How does a small protein grip a surface where charged side chains, aromatic rings and bare backbone lie side by side? Burying a greasy group pays, but burying a polar one without a partner costs. That is the problem posed by our target, an ABC transporter related protein from Thermoprotei.

Here is the target: MIELKDLTKYYGRARGIEHVTFSVNNGEVVGLVGLNGAGKTTTIKVTAGVLRPTSGDAIIDGISIVSDKVEASRRVGWVPELPNFEDDFRAKDYLVYLAGYYNITGRQADELAERLLAEVGLSGAEGRRLREYSQGMRKRFALAASMISDPDNYLFDEVLNGLDPQGIAFFRKFALDSRQGGKAILFSSHILSEVQNVANRVVFIHRGRAIAVKAMDEIMAEARAAVKVVVANPDDKVLDVLSQLGKARAMGRDSFEVSGASPDQVTSQLVARGYKVMQVTQVGGLEEYFFSLIGGEGS

And here is the starting 82-residue minibinder: MAKIRIHVSDAHAGVSAIVPADISDEEIAATVEKLKRAYAKIYGDSDDLDDAEVQVPPARRRRRPYGPATFSVRVNVADLDE

Predicted structure:
């Protein structure tokens, strides 16, 4: 469980964040959404114990990052936006070295390092030096490194940036499995379609402040989120099929709109009934909601 | 010539440099201060390193005075002389 309490950070006189208050419960995936410079990285770094707050606190599993940074930080797996390593290490050797911090040594450390590298799609690169890794490979390796202690809390800064489609798919599965396992994840992203896919709740940060904290279902309802689908050779039954998923209406001869269902649900149901789906588009949703929030605050 | 790694870290993040193993205690202290300033440039805060973990070989690693420095940057000490 992660709790931010009036969290404030200044860099001298320059504002980082002010009075940021929210929580990430066990079994929850929270997206931290904002423009570049809004305070996402500062929020994550201070909560991870990498930067000290100017005032306020972050509480990790009941442990203050201010009064007991050592124990609080041990409860967290952190991934920075731009991960850096001791680049002369071979990838497996680096993970074995890190595992020693958690009293995981010998064969157990070797097996753990190999397993984590395989999980993040780095099989066959175990013996390569980290300076030979691409930025995408470095991000995958950072995910593996954050998992060594099997922490109950994760803090990810722009974790999707630099990942290929397979890396993004891994992250979705990791987030869903972690949620089901009772873990808490706070992650920042400006790729709002991916936040919408994995997050239970969203914290909107703007000019260093948390301006809204909303459940994903509430965001989708308020934004009038819908799926627009184009079906080849439609018949009179398409609307009835879609109405089983949510509120559906015809937008034209071959075009339909469904509220309360995902693009995957719409596609799967139509394909199961023998329809050819020509186009599926998410209309409205998290991105439009976000820009209405920051526009409504007077730009 | 034998070399050692000096490492300054806090929580999950660190900065390191490779120096001659026969470096004096005064040169070690000066290098540590340069590394703390480099930490601030990379991670954005120098004022919060009073409790930073400092590791100088041959000291054996002890368990967990902080969380592990998962992410570390190697720097050249000559480039830090500002």
């Amino acid at each position: 469980m992660i709790e931010l309490k009036d969290l404030t950070k200044y860099y001298g006189r320059a504002r980082g964040i002010e009075h940021v208050t929210f929580s990430v419960n066990n079994g929850e995936v929270v997206g931290l959404v904002g423009l570049n410079g809004a305070g996402k990285t500062t929020t994550i770094k201070v909560t991870a114990g990498v930067l000290r707050p100017t005032s306020g606190d972050a509480i990790i599993d009941g442990i203050s990052i201010v009064s007991d940074k050592v124990e609080a930080s041990r409860r967290v797996g952190w991934v920075p936006e731009l991960p850096n390593f001791e680049d002369d290490f071979r990838a497996k050797d680096y993970l074995v070295y890190l595992a020693g911090y958690y009293n995981i040594t010998g064969r157990q450390a070797d097996e753990l390092a190999e397993r984590l590298l395989a999980e993040v799609g780095l099989s066959g690169a175990e013996g390569r030096r980290l300076r030979e890794y691409s930025q995408g490979m470095r991000k995958r390796f950072a995910l593996a490194a954050s998992m060594i202690s099997d922490p109950d809390n994760y803090l990810f800064d722009e974790v999707l940036n630099g990942l290929d489609p397979q890396g993004i798919a891994f992250f979705r599965k990791f987030a869903l499995d972690s949620r089901q396992g009772g873990k808490a994840i706070l992650f920042s992203s400006h790729i709002l379609s991916e936040v919408q896919n994995v997050a239970n709740r969203v914290v909107f940060i703007h000019r260093g402040r948390a301006i809204a904290v909303k459940a994903m279902d509430e965001i989708m309802a308020e934004a009038r989120a819908a799926v627009k689908v184009v079906v080849a050779n439609p018949d009179d039954k398409v609307l009835d099929v879609l109405s089983q998923l949510g509120k559906a209406r015809a937008m034209g001869r071959d075009s339909f709109e469904v509220s309360g269902a995902s693009p995957d649900q719409v596609t799967s149901q139509l394909v199961a009934r023998g329809y050819k789906v020509m186009q599926v588009t998410q209309v409205g949703g998290l991105e439009e909601y976000f820009f209405s929030l920051i526009g409504g605050e007077g730009s | 010539m034998a070399k050692i790694r000096i490492h300054v870290s806090d929580a999950h993040a660190g900065v390191s440099a490779i120096v001659p193993a026969d470096i004096s205690d005064e040169e070690i202290a000066a290098t540590v201060e340069k590394l703390k300033r480099a930490y601030a440039k990379i991670y954005g805060d120098s004022d919060d390193l009073d409790d930073a973990e400092v590791q100088v070989p041959p000291a054996r690693r002890r368990r967990r005075p902080y969380g592990p420095a998962t992410f570390s940057v190697r720097v050249n000490v000559a480039d830090l002389d500002e």

Every structure here is a model, and computation, not experiment, decides whether a change helps, hurts or preserves binding. Each candidate carries several replacements in the binder and is compared with the incumbent, the best design so far.

## Candidate 1

His12 to Leu, Ile42 to Arg and Arg62 to Pro in the binder: predicted to weaken binding. Positions 12 and 62 lie in loops, and 42 in the first helix. Neither this candidate nor the start docks convincingly, so contacts offer no explanation. We keep the start.

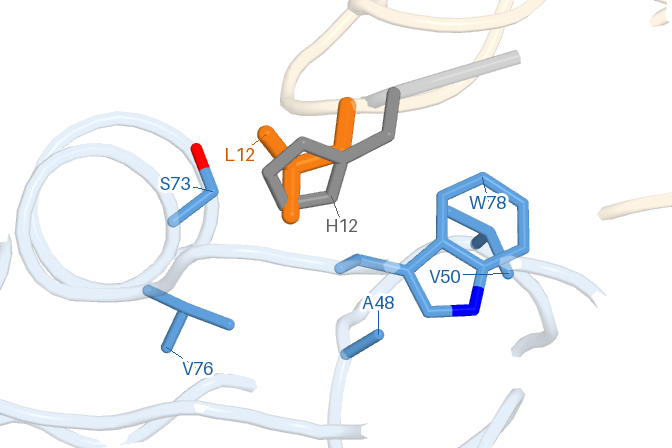
His12 to Leu near target Val50, Ser73, Val76 and Trp78, with the old side chain gray, the new one orange and target residues blue. Here and below, any dashes link polar atoms that lie close in one sampled model; some don't hold up in repeat predictions, and the text doesn't count them.

## Candidate 2

Predicted affinity after Ser16 to Val, Thr31 to Ile and Ile42 to Arg: improved. A credible complex appears. Val16, on the binder's second strand, rests against target Glu86, and its branched side chain may also favor the strand. In the helix, Arg42 grazes target Asn84, while Ile31 finds no lasting partner. We cannot divide the credit, and all three enter the incumbent.

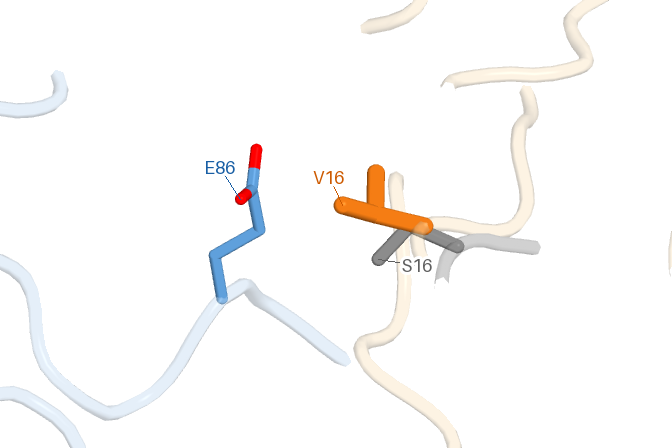
Ser16 to Val beside target Glu86.

## Candidate 3

Under Asp10 to Glu, Asp51 to His and Arg62 to Phe, the interface is predicted to become far weaker. In the incumbent, Asp10 on the first strand forms a salt bridge with target Lys69, while loop residues Asp51 and Arg62 brush target Arg52 and Tyr101, respectively. Glutamate keeps the charge, yet no reliable docking survives, and the cause stays open. We discard the set.

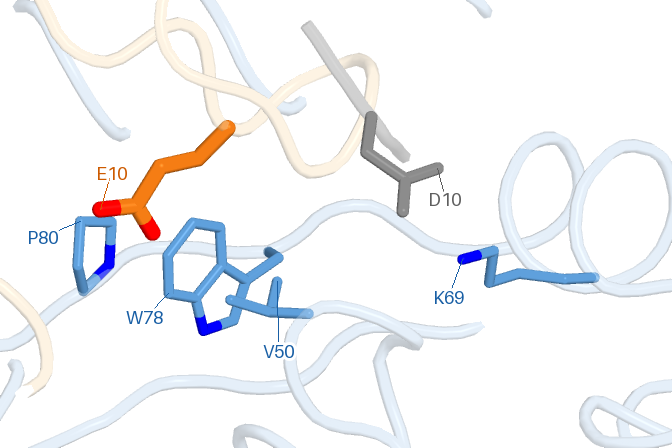
Asp10 to Glu, overlaid on the earlier design's pose, with target Val50, Lys69, Trp78 and Pro80.

## Candidate 4

It seems that Arg42 to Leu, Tyr66 to Trp and Thr70 to Tyr are strongly unfavorable to predicted binding. The binder's loop had hydrogen bonds through its backbone, from Tyr66 to target Arg74 and from Thr70 to target Tyr94. Thr70 also nestled against target Leu98 and Ala145, where a large ring may not fit. With the placement now uncertain, that remains a guess. The incumbent stays.

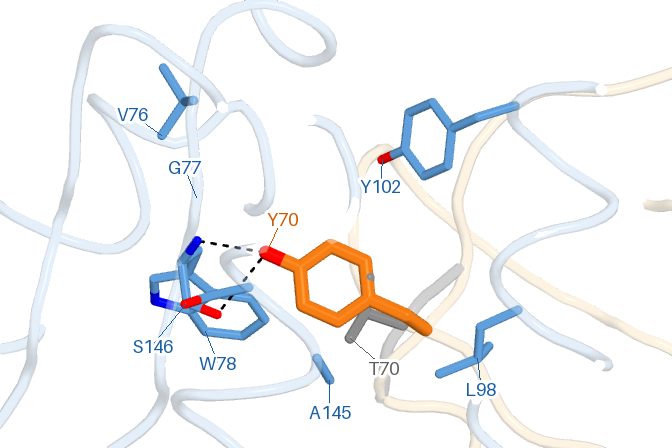
Thr70 to Tyr among target Trp78, Leu98, Tyr102 and Ala145.

## Candidate 5

The Ala11 to Ser, Arg62 to Ile and Ala69 to Val variant is predicted to bind worse, so we drop it. Both alanines sit in loops, Ala11 against target Gly49, and Ala69 lightly meeting target Tyr94, Leu98 and Tyr101. Perhaps these spots leave little room for growth, but the candidate has no dependable pose to inspect.

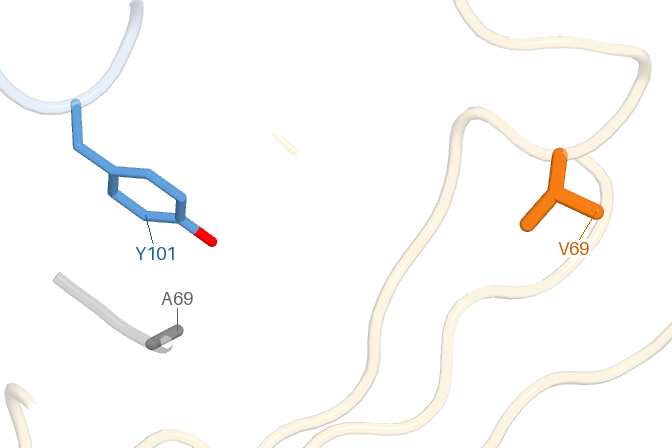
Ala69 to Val, overlaid on the earlier design's pose, beside target Tyr101.

## Candidate 6

Asp10 to Arg, Tyr39 to Phe and Tyr66 to Pro: predicted to strengthen binding. Position 10 gives up its salt bridge and puts a positive charge near target Arg52 and Lys69. In exchange, Arg10 hydrogen-bonds to the target backbone at Gly49 and Leu51 and lies along target Val50, which may outweigh the repulsion.

Phe39, in the helix, only skims target Val50, as tyrosine did, and Pro66 loses the bond to target Arg74. Meanwhile, binder His12 gains a hydrogen bond to the backbone of target Val76. All three replacements carry forward.

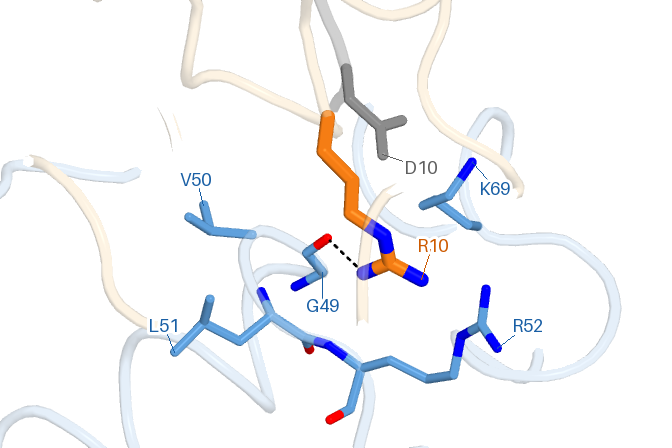
Asp10 to Arg with target Gly49, Val50, Leu51, Arg52 and Lys69.

## Candidate 7

Predicted affinity after Ala11 to Gly, Arg61 to Asn and Val73 to Leu: improved. Gly11 makes less contact with target Gly49 and Val50 than alanine did, but may let its loop settle. Asn61, a loop residue, meets target Thr105 where arginine had no regular partner. Leu73, on the fourth strand, keeps the contact with target Asn84. Elsewhere, binder Arg42 bonds to the backbone of target Leu82, and binder Asp50 pairs with target Lys69. This is our new incumbent.

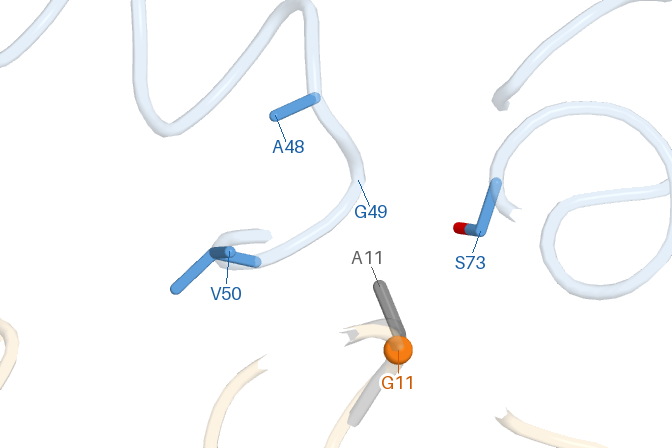
Ala11 to Gly near target Ala48, Gly49, Val50 and Ser73.

## Candidate 8

Under Arg10 to Val, Gln55 to Tyr and Pro66 to Met, the modelled interface becomes weaker. Val10 still touches target Val50 and Lys69, but its side chain cannot donate arginine's hydrogen bonds, a plausible reason for the decline. Tyr55, on the third strand, loses a faint contact with target Tyr97. Met66 restores the backbone bond to target Arg74, yet we leave the set behind.

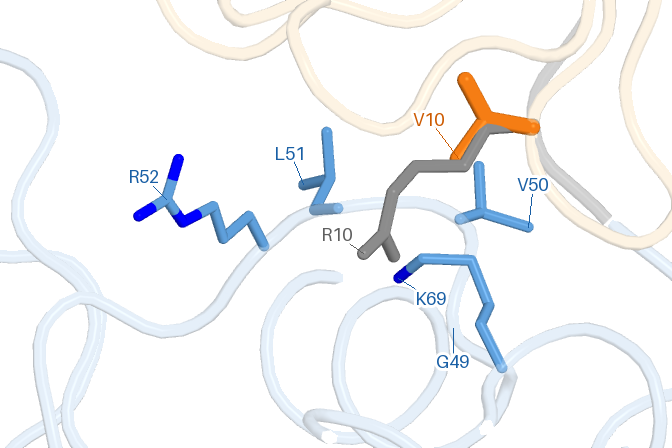
Arg10 to Val with target Gly49, Val50, Leu51, Arg52 and Lys69.

## Candidate 9

It seems that Arg62 to Leu, Pro65 to Leu and Leu73 to Met are about inconsequential for predicted binding. The two loop positions had only glancing contacts, with target Gly100 and Tyr101, and Met73 lies against target Asn84 as leucine did. Binder Pro66 gains a backbone hydrogen bond while Thr70 loses one, perhaps an even trade. The incumbent holds.

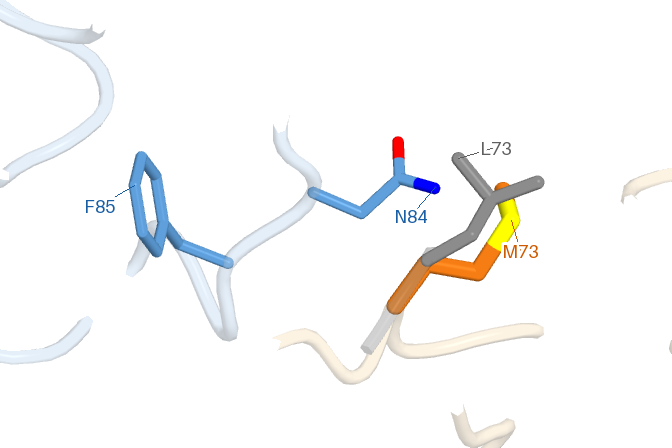
Leu73 to Met beside target Asn84 and Phe85.

## Candidate 10

The Arg42 to Asp, Arg60 to Tyr and Arg63 to Phe variant is a drop, predicted to bind far worse. Each arginine had a polar partner on the target: Arg42 the backbone of Leu82, and loop residues Arg60 and Arg63 the side chains of Asp93 and Asn103. None of the newcomers holds a contact. Losing a salt bridge and hydrogen bonds together probably explains the fall, though we cannot single one out.

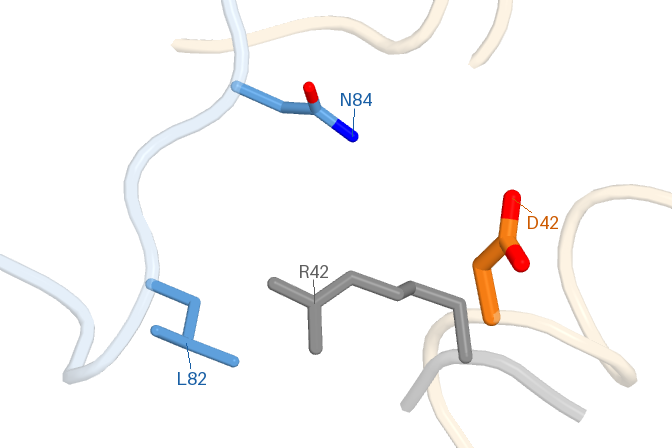
Arg42 to Asp near target Leu82 and Asn84.

## Candidate 11

Pro57 to Val and Arg63 to Lys: predicted to strengthen binding. Local contacts do not explain it. Position 57, on the third strand, engages the target in neither form, and Lys63 exchanges the bond to target Asn103 for a slight touch on target Tyr97. Valine may suit a strand better than proline, allowing small shifts elsewhere: binder Asp45 now meets target Tyr11, and the backbone of binder Asp51 bonds to target Lys69. We keep both replacements.

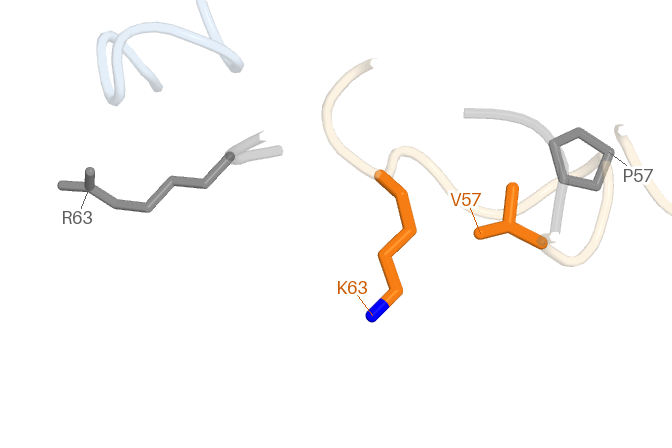
Arg63 to Lys and Pro57 to Val, with the old binder overlaid on the new pose and no target residue near enough to draw.

## Candidate 12

Predicted affinity after His12 to Leu, Ile23 to Val and Asp81 to Glu: essentially unchanged. His12 hydrogen-bonds to the target backbone at Ser73 and Val76. Leu12 instead packs against both, keeps the contact with target Trp78 and adds a backbone bond to target Ala48, which may compensate. Loop positions 23 and 81 stay out of the interface. We retain the incumbent.

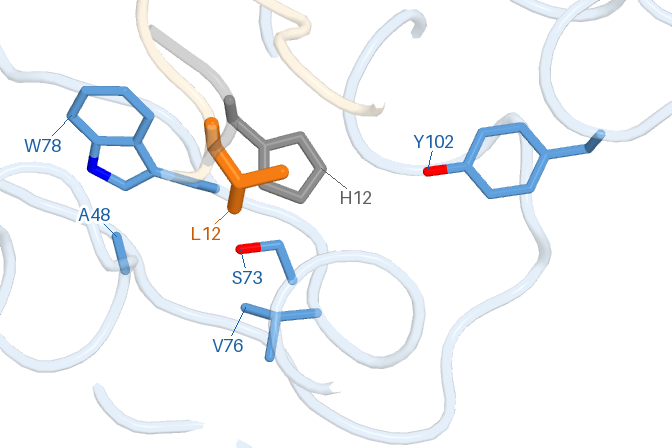
His12 to Leu among target Ala48, Ser73, Val76, Trp78 and Tyr102.

## Candidate 13

Under Arg10 to Trp, Pro68 to Met and Ser72 to Thr, the predicted interface is neither clearly stronger nor weaker. Trp10 can still donate a hydrogen bond to the backbone of target Gly49, though the bond to Leu51 goes. Met68 extends its loop's contact from target Tyr101 to Val70, Ser73 and Arg74, and Thr72, on the fourth strand, adds a backbone bond to target Phe85. But binder Asp51 and Glu53 lose their bonds to target Lys69, possibly cancelling the gains. Nothing carries forward.

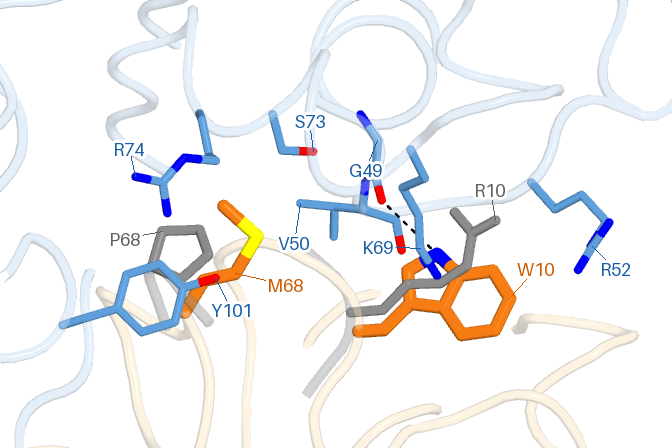
Arg10 to Trp and Pro68 to Met with target Gly49, Val50, Arg52, Lys69, Arg74 and Tyr101.

## Candidate 14

It seems that Arg10 to Asn, His12 to Met and Pro66 to Phe are highly unfavorable to predicted binding. The shorter Asn10 bonds to target Val50 and Lys69 but abandons Gly49 and Leu51. Met12 packs against target Val76 and Trp78 without histidine's hydrogen bonds or leucine's substitute, and Phe66 merely grazes target Tyr101. Binder Glu53 also loses its salt bridge. These losses may add up, and the incumbent stays.

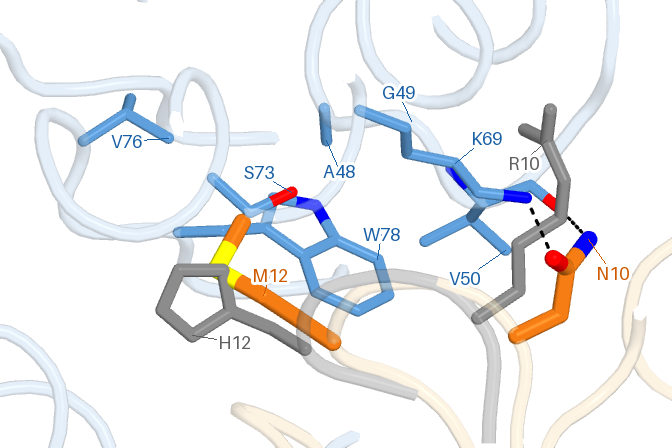
His12 to Met and Arg10 to Asn with target Gly49, Val50, Lys69, Val76 and Trp78.

## What this target asks for

Our best design is candidate 11, which also inherits the replacements of candidates 2, 6 and 7. It is predicted to bind far better than the start, with a confidently modelled interface.

Here is its sequence: MAKIRIHVSRGHAGVVAIVPADISDEEIAAIVEKLKRAFAKRYGDSDDLDDAEVQVVPARNRKRPPGPATFSLRVNVADLDE

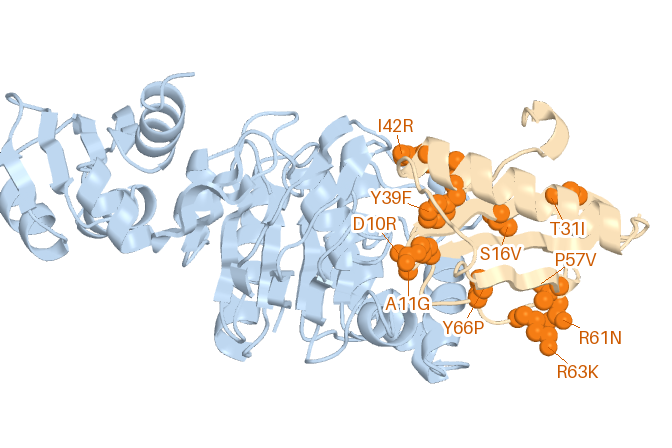
The final complex, with the target pale blue, the binder pale orange and side chains that differ from the start as orange spheres.

The predictions favor a long hydrogen-bond donor at binder position 10, arginine or tryptophan, reaching the backbone of target Gly49. They favor glycine at 11, histidine or leucine at 12 against target Trp78, and arginine at 42 for the backbone of target Leu82.

Other anchors were never varied. Binder Phe71 supplies an aromatic ring to a hydrophobic patch including target Trp78, Val79, Pro80, Phe85 and Ala142. Binder Arg5 and Arg74 pair with target Glu86, Arg64 bonds to target Gly100 and Asn103, and the acids Asp48 and Glu53 answer target Arg52 and Lys69. Beside Phe71, serine or threonine at binder position 72 pairs backbones with target Asn84.

Remembering that replacements always came in groups, the predictions argue against short side chains at binder position 10, added bulk at 69 and 70, and stripping the arginines at 42, 60 and 63 together.